Reading the interface of a minibinder against a YopX domain protein

The target is a YopX protein domain-containing protein from Bacteroidales, and the sequence used here may be one domain of it. Its binding site combines a strand available for backbone pairing, patches of aromatic side chains, and helices and loops rich in charged residues.

Target sequence: MEEKDIKTVKTTRGELRYYRDWGNYDGGVVMLNAQTIDRYKAIKNEHPDADKCGVFFAFSREQFAEGYKHLVELGHIKDGDKICQDKDTGAFGTKDGLAAFFKFYDDSRAAIPKECDPQEVYFYEYNNHECMIAWDGDKEAYDLIVGYWGEEVAKTIERL

Starting binder, 86 residues: GEEDEDEEAFDDNLREFSIAEFASNPDEIIQAQKEAMRRFARPKDETAEFLEELESPEAMTALFFLFFSRALDRRRARRRRRRRRH

Computed backbone of the complex, before any changes:
């Protein structure tokens, strides 16, 4: 099993060799010569300073009260001021703070289509989203490729 | 098309509320946060193990950035498809 089903796919950076590891998350993908995944992981670990932006998350009333008070203490808002919530992420903050927070992510992730290979990222995210057991299959991994490289490039990848 | 609406849609995704509005319906506002995060959880993330992680400050910080990154990835894909479809 582990030694005989090595496959090859062409990439913009050469050839990617891989195999399926059925003993790992029921269909893991093992890349043998990935070149850009360490860089991709580094980019995905970049995040803004939430305190400097004036942004917080809360999953309880107590956490919300603490986050709001924290923004008052930092000077982003005055006690009694209105606060915004982003519907997609649930993040709380000022309008300008949330805008700066999201802009950081856009600026940071702009490097992904320039420096990372979409096939390597697809395989990595296929594992990361546990697509083998996901109700909607590889949708999360494929849609991520569409987001960073566009549909025409995404259609060129080898999907599992 | 409607491609340019993706950039303006950021402002449309924001809801503004006062502390008085929060105090009137705190559970509803917090539940919206939980529902937003649930949309981006992996199948494994909705187990009892995932719920235990939400009680830890360190795990909550890590989950915050993970879910935020996933939400942005999905938003980016939606923006790309709207530009293509006109």
């Amino acid at each position: 099993m582990e030694e005989k089903d090595i496959k090859t796919v062409k990439t913009t950076r050469g050839e990617l060799r891989y195999y399926r590891d059925w003993g790992n998350y029921d269909g893991g993908v093992v890349m043998l010569n990935a070149q850009t995944i360490d860089r991709y992981k580094a980019i995905k670990n970049e995040h803004p300073d939430a305190d400097k932006c004036g942004v917080f998350f809360a999953f309880s009333r107590e956490q919300f009260a603490e986050g709001y008070k924290h923004l008052v203490e930092l000077g982003h808002i005055k006690d009694g001021d209105k606060i915004c919530q982003d519907k997609d992420t649930g993040a709380f903050g000022t309008k300008d703070g949330l805008a700066a927070f999201f802009k950081f992510y856009d600026d940071s992730r702009a490097a992904i289509p320039k420096e990372c290979d979409p096939q390597e990222v697809y395989f990595y995210e296929y594992n990361n989203h546990e697509c083998m057991i996901a109700w909607d299959g590889d949708k999360e991994a494929y849609d991520l490729i569409v987001g960073y490289w566009g549909e025409e490039v995404a259609k060129t990848i080898e999907r599992l | 098309g409607e491609e340019d609406e993706d950039e303006e849609a950021f402002d449309d995704n924001l809801r503004e509320f006062s502390i008085a509005e929060f105090a009137s319906n705190p559970d509803e506002i917090i539940q919206a946060q939980k529902e937003a995060m649930r949309r981006f959880a992996r199948p494994k993330d909705e187990t009892a193990e995932f719920l235990e992680e939400l009680e830890s400050p360190e795990a909550m910080t890590a989950l915050f950035f993970l879910f935020f990154s996933r939400a942005l990835d999905r938003r980016r894909a939606r923006r790309r498809r709207r530009r293509r479809r006109h």

All structures and binding effects described here, however believable, are predicted rather than measured.

The binder lays a short strand along target I83 to Q85, sets its third helix against target F59, and runs its long fifth helix past target F57, Y105 and Y148. Each variant is built on and compared with the reference, the best design so far. Substitutions are always in the binder, and target residues are marked as such.

Q: Variant 1 makes I to F at position 19 and R to Y at positions 75 and 78. I19 packs on target F64 and Y68, both arginines form salt bridges with target D88, and R75 also pairs with target D86. What happens?

A: By the model, it is about as likely to bind, so the reference stays. F19 adds target A65, Y75 rests on target D88, and Y78 has no steady partner. Either the salt bridges matter little or added packing offsets their loss.

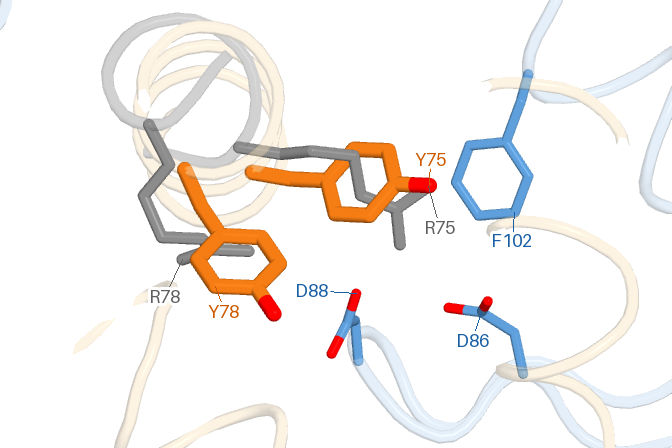
R to Y at positions 75 and 78 near target D86, D88 and F102, with old side chains gray, new ones orange and target residues blue. Each close-up shows one of several predicted models, with close polar atoms joined by dashes; some don't hold up in repeat predictions, and the text doesn't count them.

Q: Variant 2 makes R to I at position 15 and F to A at position 64. R15 pairs backbone to backbone with target Q85, and F64, in the fifth helix, touches target F57. How does it fare?

A: The pair is computed to be neutral and is not kept. I15 retains the pairing, which needs no particular side chain, and packs on target K87. A64 still reaches target F57, so the ring seems dispensable in this setting.

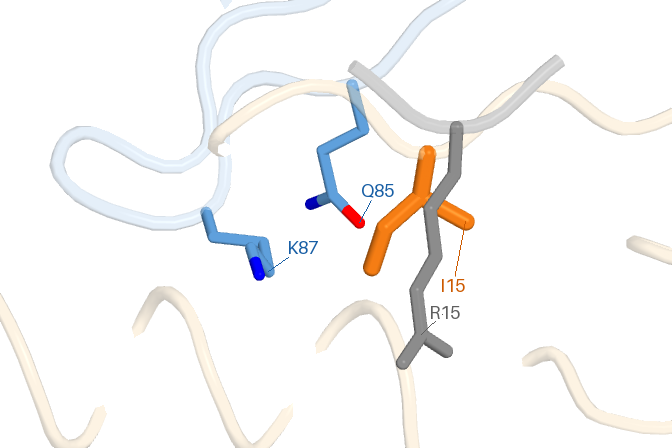
R to I at position 15, beside target Q85 and K87.

Q: Variant 3 makes F to L at position 10 and Q to S at position 33. F10 packs on target L98, A99 and F102. Q33 lies against target F57, F59 and G90 and hydrogen bonds to the backbone of target T89. What follows?

A: The substitutions are predicted to stabilize the complex, and this becomes the reference. L10 loses target L98, while S33 hydrogen bonds to target Q85 and the backbone of target G90. Binder I29 also gains a backbone bond to target Q85. A small polar residue may let the third helix settle closer, though the effects of the two substitutions cannot be separated.

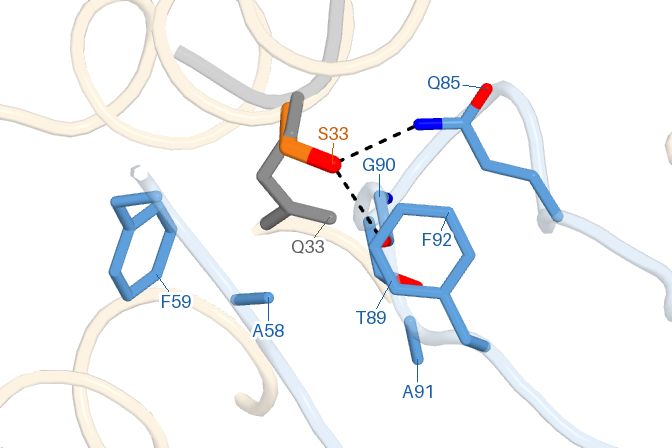
Q to S at position 33, among target F59, Q85, T89 and G90.

Q: Variant 4 makes F to L at position 22 and D to W at position 27. F22 packs on target F64, and D27 forms a salt bridge with target R61. What is the effect?

A: The variant is far less likely to bind, by the model, and is dropped. No reliable bound arrangement emerges, so there are no contacts to interpret. Losing the ring, the charge pair or both could be responsible.

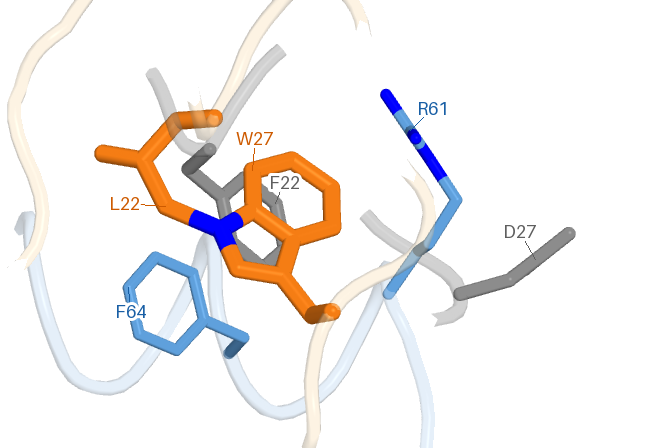
F to L at position 22 and D to W at position 27, with target R61 and F64.

Q: Variant 5 makes F to T at position 22, R to E at position 76 and R to T at position 78. F22 touches target F64. R76 pairs with target D106 and packs on target G147 and Y148, while R78 pairs with target D88. How does it compare?

A: This set is computed to be strongly unfavorable and is discarded. T22 still touches target F64, T78 loses its partner, and E76 sits near the like charge of target D106. Repulsion there and a smaller side chain at 22 are both plausible causes.

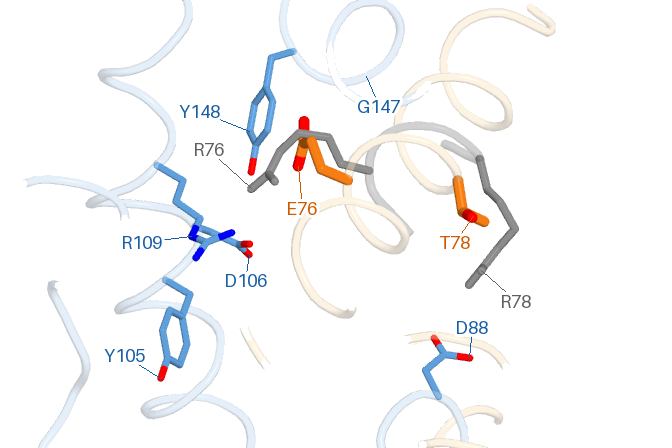
R to E at position 76 and R to T at position 78, near target D88, D106 and Y148.

Q: Variant 6 makes I to F at position 29, K to Y at position 44 and R to F at position 76. I29 packs on target F92 and bonds through its backbone to target Q85. Binder K44 has no steady contact, and R76 meets target D106, G147 and Y148. What results?

A: By the model, it is more likely to bind, and all three substitutions carry forward. F29 adds packing on target Q85, Y44 stays free, and F76 lies against target R109, A110 and Y148. The rings probably cover enough surface to outweigh the lost salt bridge.

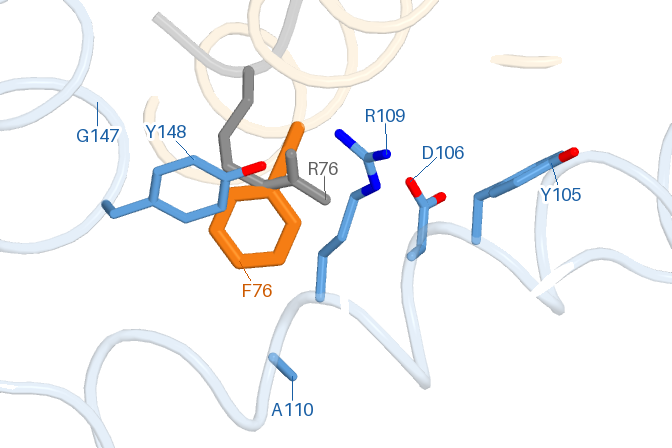
R to F at position 76, with target D106, R109, A110 and Y148.

Q: Variant 7 makes E to D at position 3, P to F at position 26 and R to D at position 39. E3 has no steady partner, P26 packs on target R61, and R39 hydrogen bonds to the backbone of target D88. What happens?

A: The combination is predicted to destabilize the complex and is set aside. F26 adds target S60, but D3 and D39 make no lasting contact, and binder F29 loses its packing on target Q85 and F92. The third helix may have shifted.

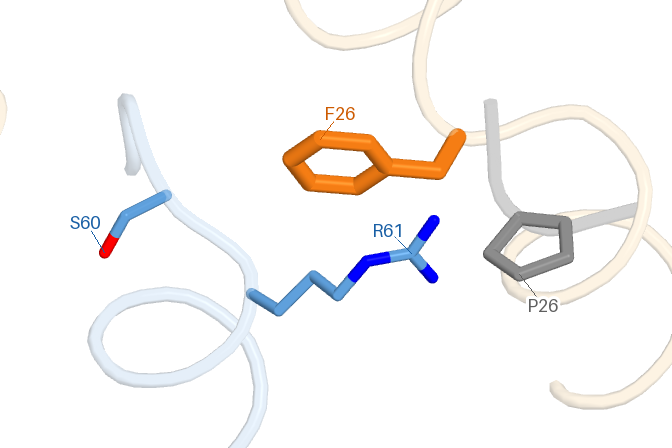
P to F at position 26, beside target S60 and R61.

Q: Variant 8 makes F to L at position 22 and E to D at position 53. F22 rests on target F64, and E53 grazes target Q63. How does it fare?

A: It is less likely to bind, by the model, so the reference holds. Both new residues keep the same partners, but binder I19 loses target F64. Every variant replacing F22 has fallen behind, suggesting that its ring supports this hydrophobic cluster.

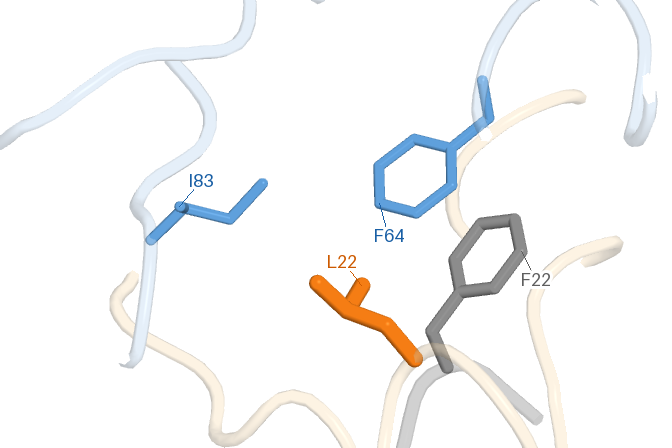
F to L at position 22, near target F64 and I83.

Q: Variant 9 makes F to H at position 65 and F to A at position 68, both in the fifth helix. F65 packs on target H47, and F68 now packs on target T89. What follows?

A: The pair is computed to be favorable and gives a new reference. H65 keeps target H47 and hydrogen bonds to target Y105 and the backbone of target N45, while A68 has no steady contact. Histidine probably suits this polar edge, and the smaller residue at 68 may free room for neighbors.

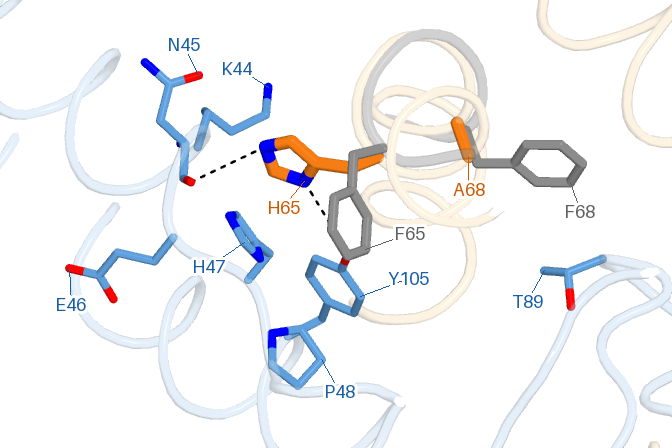
F to H at position 65 and F to A at position 68, with target N45, H47, T89 and Y105.

Q: Variant 10 makes F to M at position 17 and K to Y at position 34. F17, on the binder's strand, pairs with the backbone of target I83 and packs on target F64, I83, C84, Q85 and F92. K34 lies on target F59. What is the effect?

A: Marked destabilization of the complex is predicted, and neither substitution is kept. Y34 still touches target F59. M17 preserves the backbone pairing but loses target F64 and C84, so a flexible chain seems to fill this pocket less well than a ring.

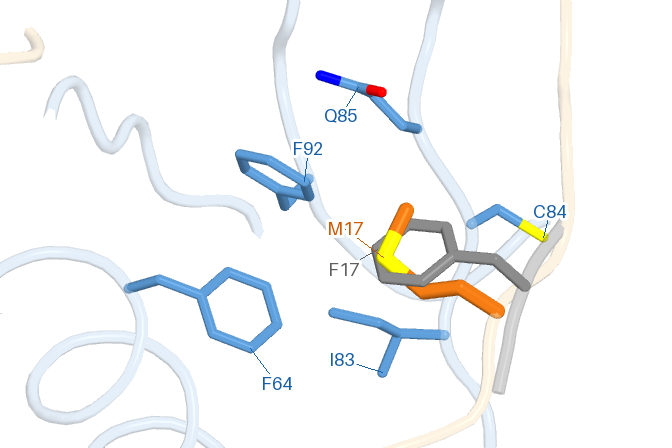
F to M at position 17, among target F64, I83, C84, Q85 and F92.

Q: Variant 11 makes D to S at position 12, Y to M at position 44 and S to P at position 56. D12 has a backbone hydrogen bond with target K87, and the other two are loop residues without steady partners. How does it compare?

A: This variant is computed to be unfavorable and is dropped. S12 only brushes target K87, M44 stays free, and P56 grazes target E66. The lost bond or a stiffer loop might matter, but the contacts do not settle it.

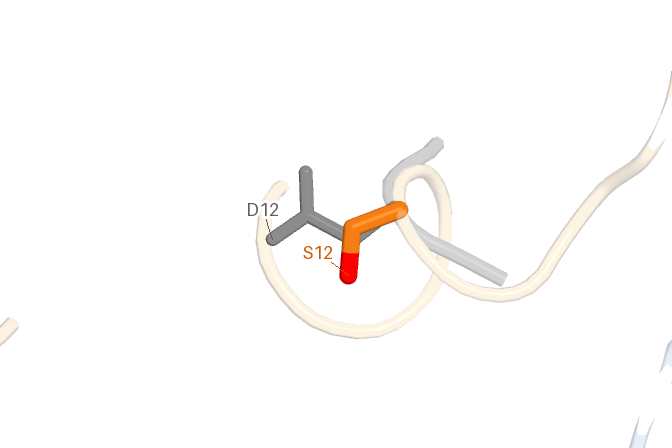
D to S at position 12, with no target residue close enough to be drawn.

Q: Variant 12 makes R to I at position 15, S to P at position 56 and D to E at position 73. R15 pairs with the backbone of target Q85, and S56 is free. D73 forms salt bridges with target K44 and R109, hydrogen bonds to target Y148 and packs on target L144. What results?

A: The model rates it less likely to bind, and the reference remains. I15 behaves as in variant 2 and P56 has no steady partner. E73 loses the polar network and merely skims target D143 and L144. Its charge is unchanged, so length is the likely problem, though the proline may contribute.

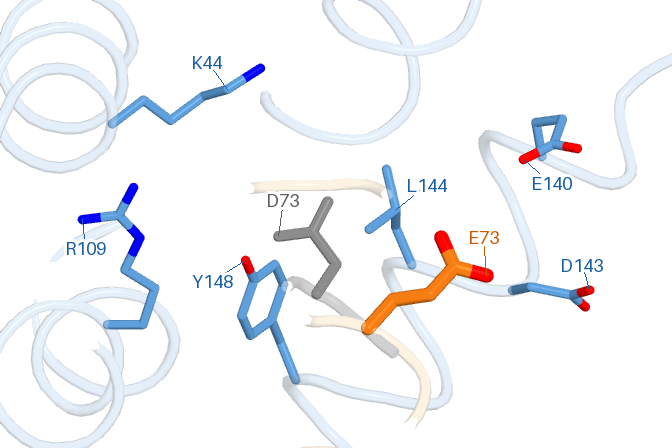
D to E at position 73, with target K44, R109, L144 and Y148.

Q: Variant 13 makes R to A at position 39, F to P at position 64 and F to Y at position 76. R39 bonds to the backbone of target D88. Binder F64 now packs on target F57, T89, F101 and Y105, and F76 on target D106, R109, A110 and Y148. What happens?

A: These substitutions are predicted to destabilize the complex greatly and are discarded. A39 loses its bond, P64 hardly reaches target F57, and Y76 keeps only target Y148. Proline can also distort a helix, so several causes are possible.

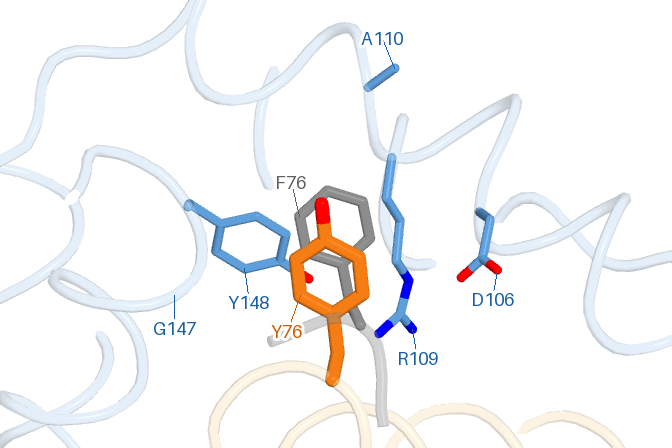
F to Y at position 76, near target D106, R109, A110 and Y148.

Q: Variant 14 makes D to F at position 6 and R to K at position 80. D6 has no steady contact, and R80 brushes the stretch from target V146 to G150. How does it fare?

A: The complex is predicted to be about as stable as before, so the reference stays. F6 packs on target F102, K103 and D106, and K80 hydrogen bonds to the backbone of target Y148. Extra contacts at the margins evidently need not bring a gain.

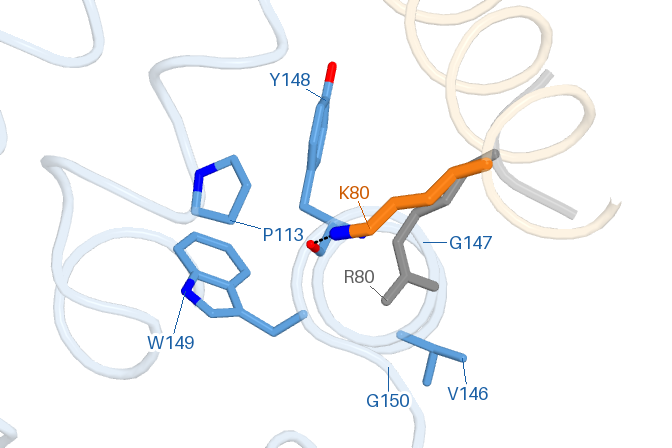
R to K at position 80, beside target V146 to G150.

Q: Variant 15 makes F to V at position 17, E to M at position 52 and H to L at position 65. F17 fills the pocket by target F64 and F92. E52 touches target S60 and has a backbone bond to target Q63, and H65 bonds to target N45 and Y105. What follows?

A: By the model, binding is much less likely, and the variant is dropped. V17 loses target C84 and Q85, M52 trades its contacts for target F59, and L65 keeps only target H47. Thinner packing and lost hydrogen bonds probably add up.

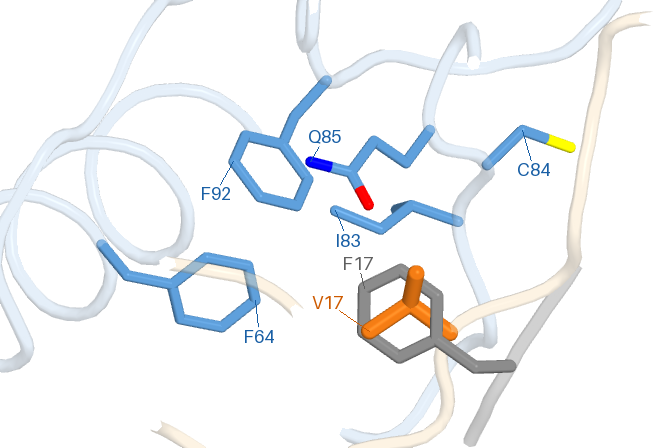
F to V at position 17, among target F64, I83, C84, Q85 and F92.

Q: Variant 16 makes F to Y at position 29, E to I at position 46 and R to K at position 80. F29 packs on target Q85 and F92, binder E46 is free, and R80 skims target V146 to G150. What is the effect?

A: The set is computed to be favorable and becomes the reference. Y29 keeps the same partners, I46 stays free, and K80 again bonds to the backbone of target Y148. Binder R15 gains a hydrogen bond to target Q85 and packing on target Q85 and K87. Since K80 brought no net gain in variant 14, the other substitutions may matter more, but none is isolated.

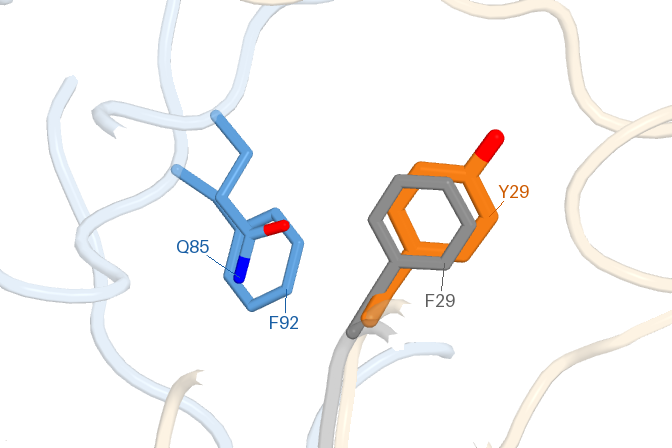
F to Y at position 29, against target Q85 and F92.

Q: Variant 17 makes E to A at position 49 and F to A at position 64. E49 has no steady partner, and binder F64 packs on target F57, T89, F101 and Y105. How does it compare?

A: It is predicted to destabilize the complex severely and is not kept. A49 stays free, and A64 retains only target F57. Alanine here was tolerated in variant 2, when binder F68 was present. Binder F64 appears to have taken over the patch that F68 covered in the starting design.

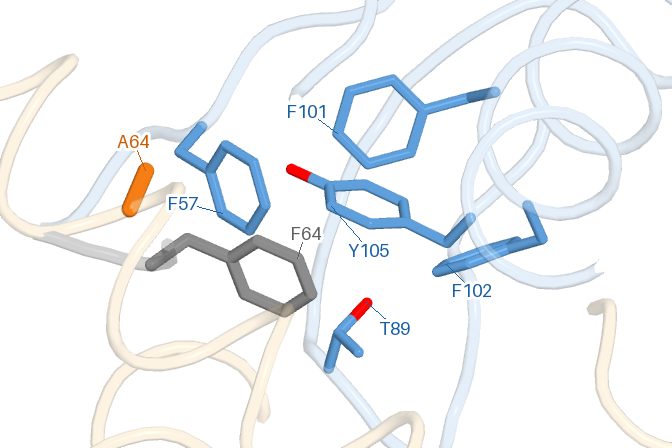
F to A at position 64, with target F57, T89, F101 and Y105.

Q: Variant 18 makes D to F at position 6, M to Q at position 60 and F to A at position 64. D6 is free, M60 packs on target F57, F59 and Q63, and binder F64 covers the patch around target F101. What results?

A: The computed effect is highly unfavorable, and the reference holds. F6 reaches target A99, F102 and K103, but Q60 keeps only target Q63 and A64 only target F57. Added packing at the edge apparently cannot replace hydrophobic contact at the center.

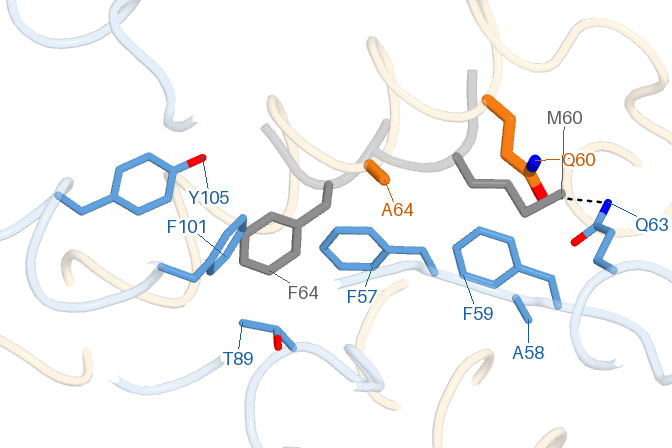
M to Q at position 60 and F to A at position 64, near target F57, F59, Q63 and F101.

The best design overall is variant 16, which carries L10, Y29, S33, Y44, I46, H65, A68, F76 and K80. By the model, it is far more likely to bind than the starting design, and its interface is predicted with confidence.

Final binder: GEEDEDEEALDDNLREFSIAEFASNPDEYIQASKEAMRRFARPYDITAEFLEELESPEAMTALFHLFASRALDRRFARRKRRRRRH

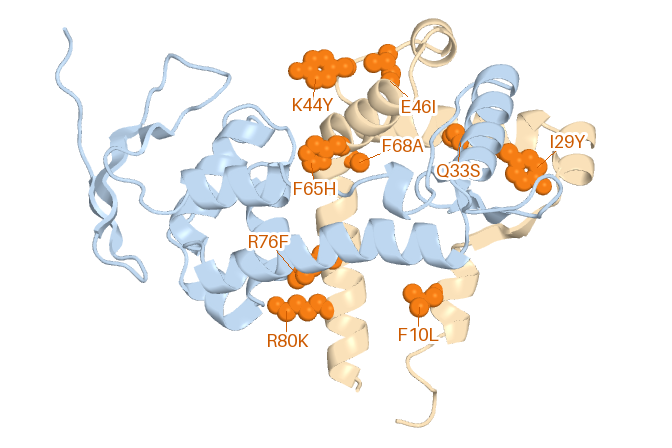
The whole final complex, with the target pale blue, the binder pale orange and side chains that differ from the start as orange spheres.

Against this target, the predictions favor a binder strand paired with target I83 to Q85, with phenylalanines at 17 and 22 against target F64 and an aromatic at 29 on target F92. They favor a small hydrogen-bonding residue at 33 near target Q85 and G90. The long helix does best with a hydrophobic residue at 60, a ring at 64 when 68 is small, and histidine at 65 by target N45 and H47. Farther along, it wants a short acid at 73 for target K44 and R109, and phenylalanine at 76 against target Y148.

Most of these preferences are inferred from combined substitutions. On that evidence, avoid shrinking the central aromatics, lengthening the acid at 73, placing negative charge beside target D106, replacing R39, or putting proline at 56 or 64. Recheck any tolerated substitution once its neighbors have changed.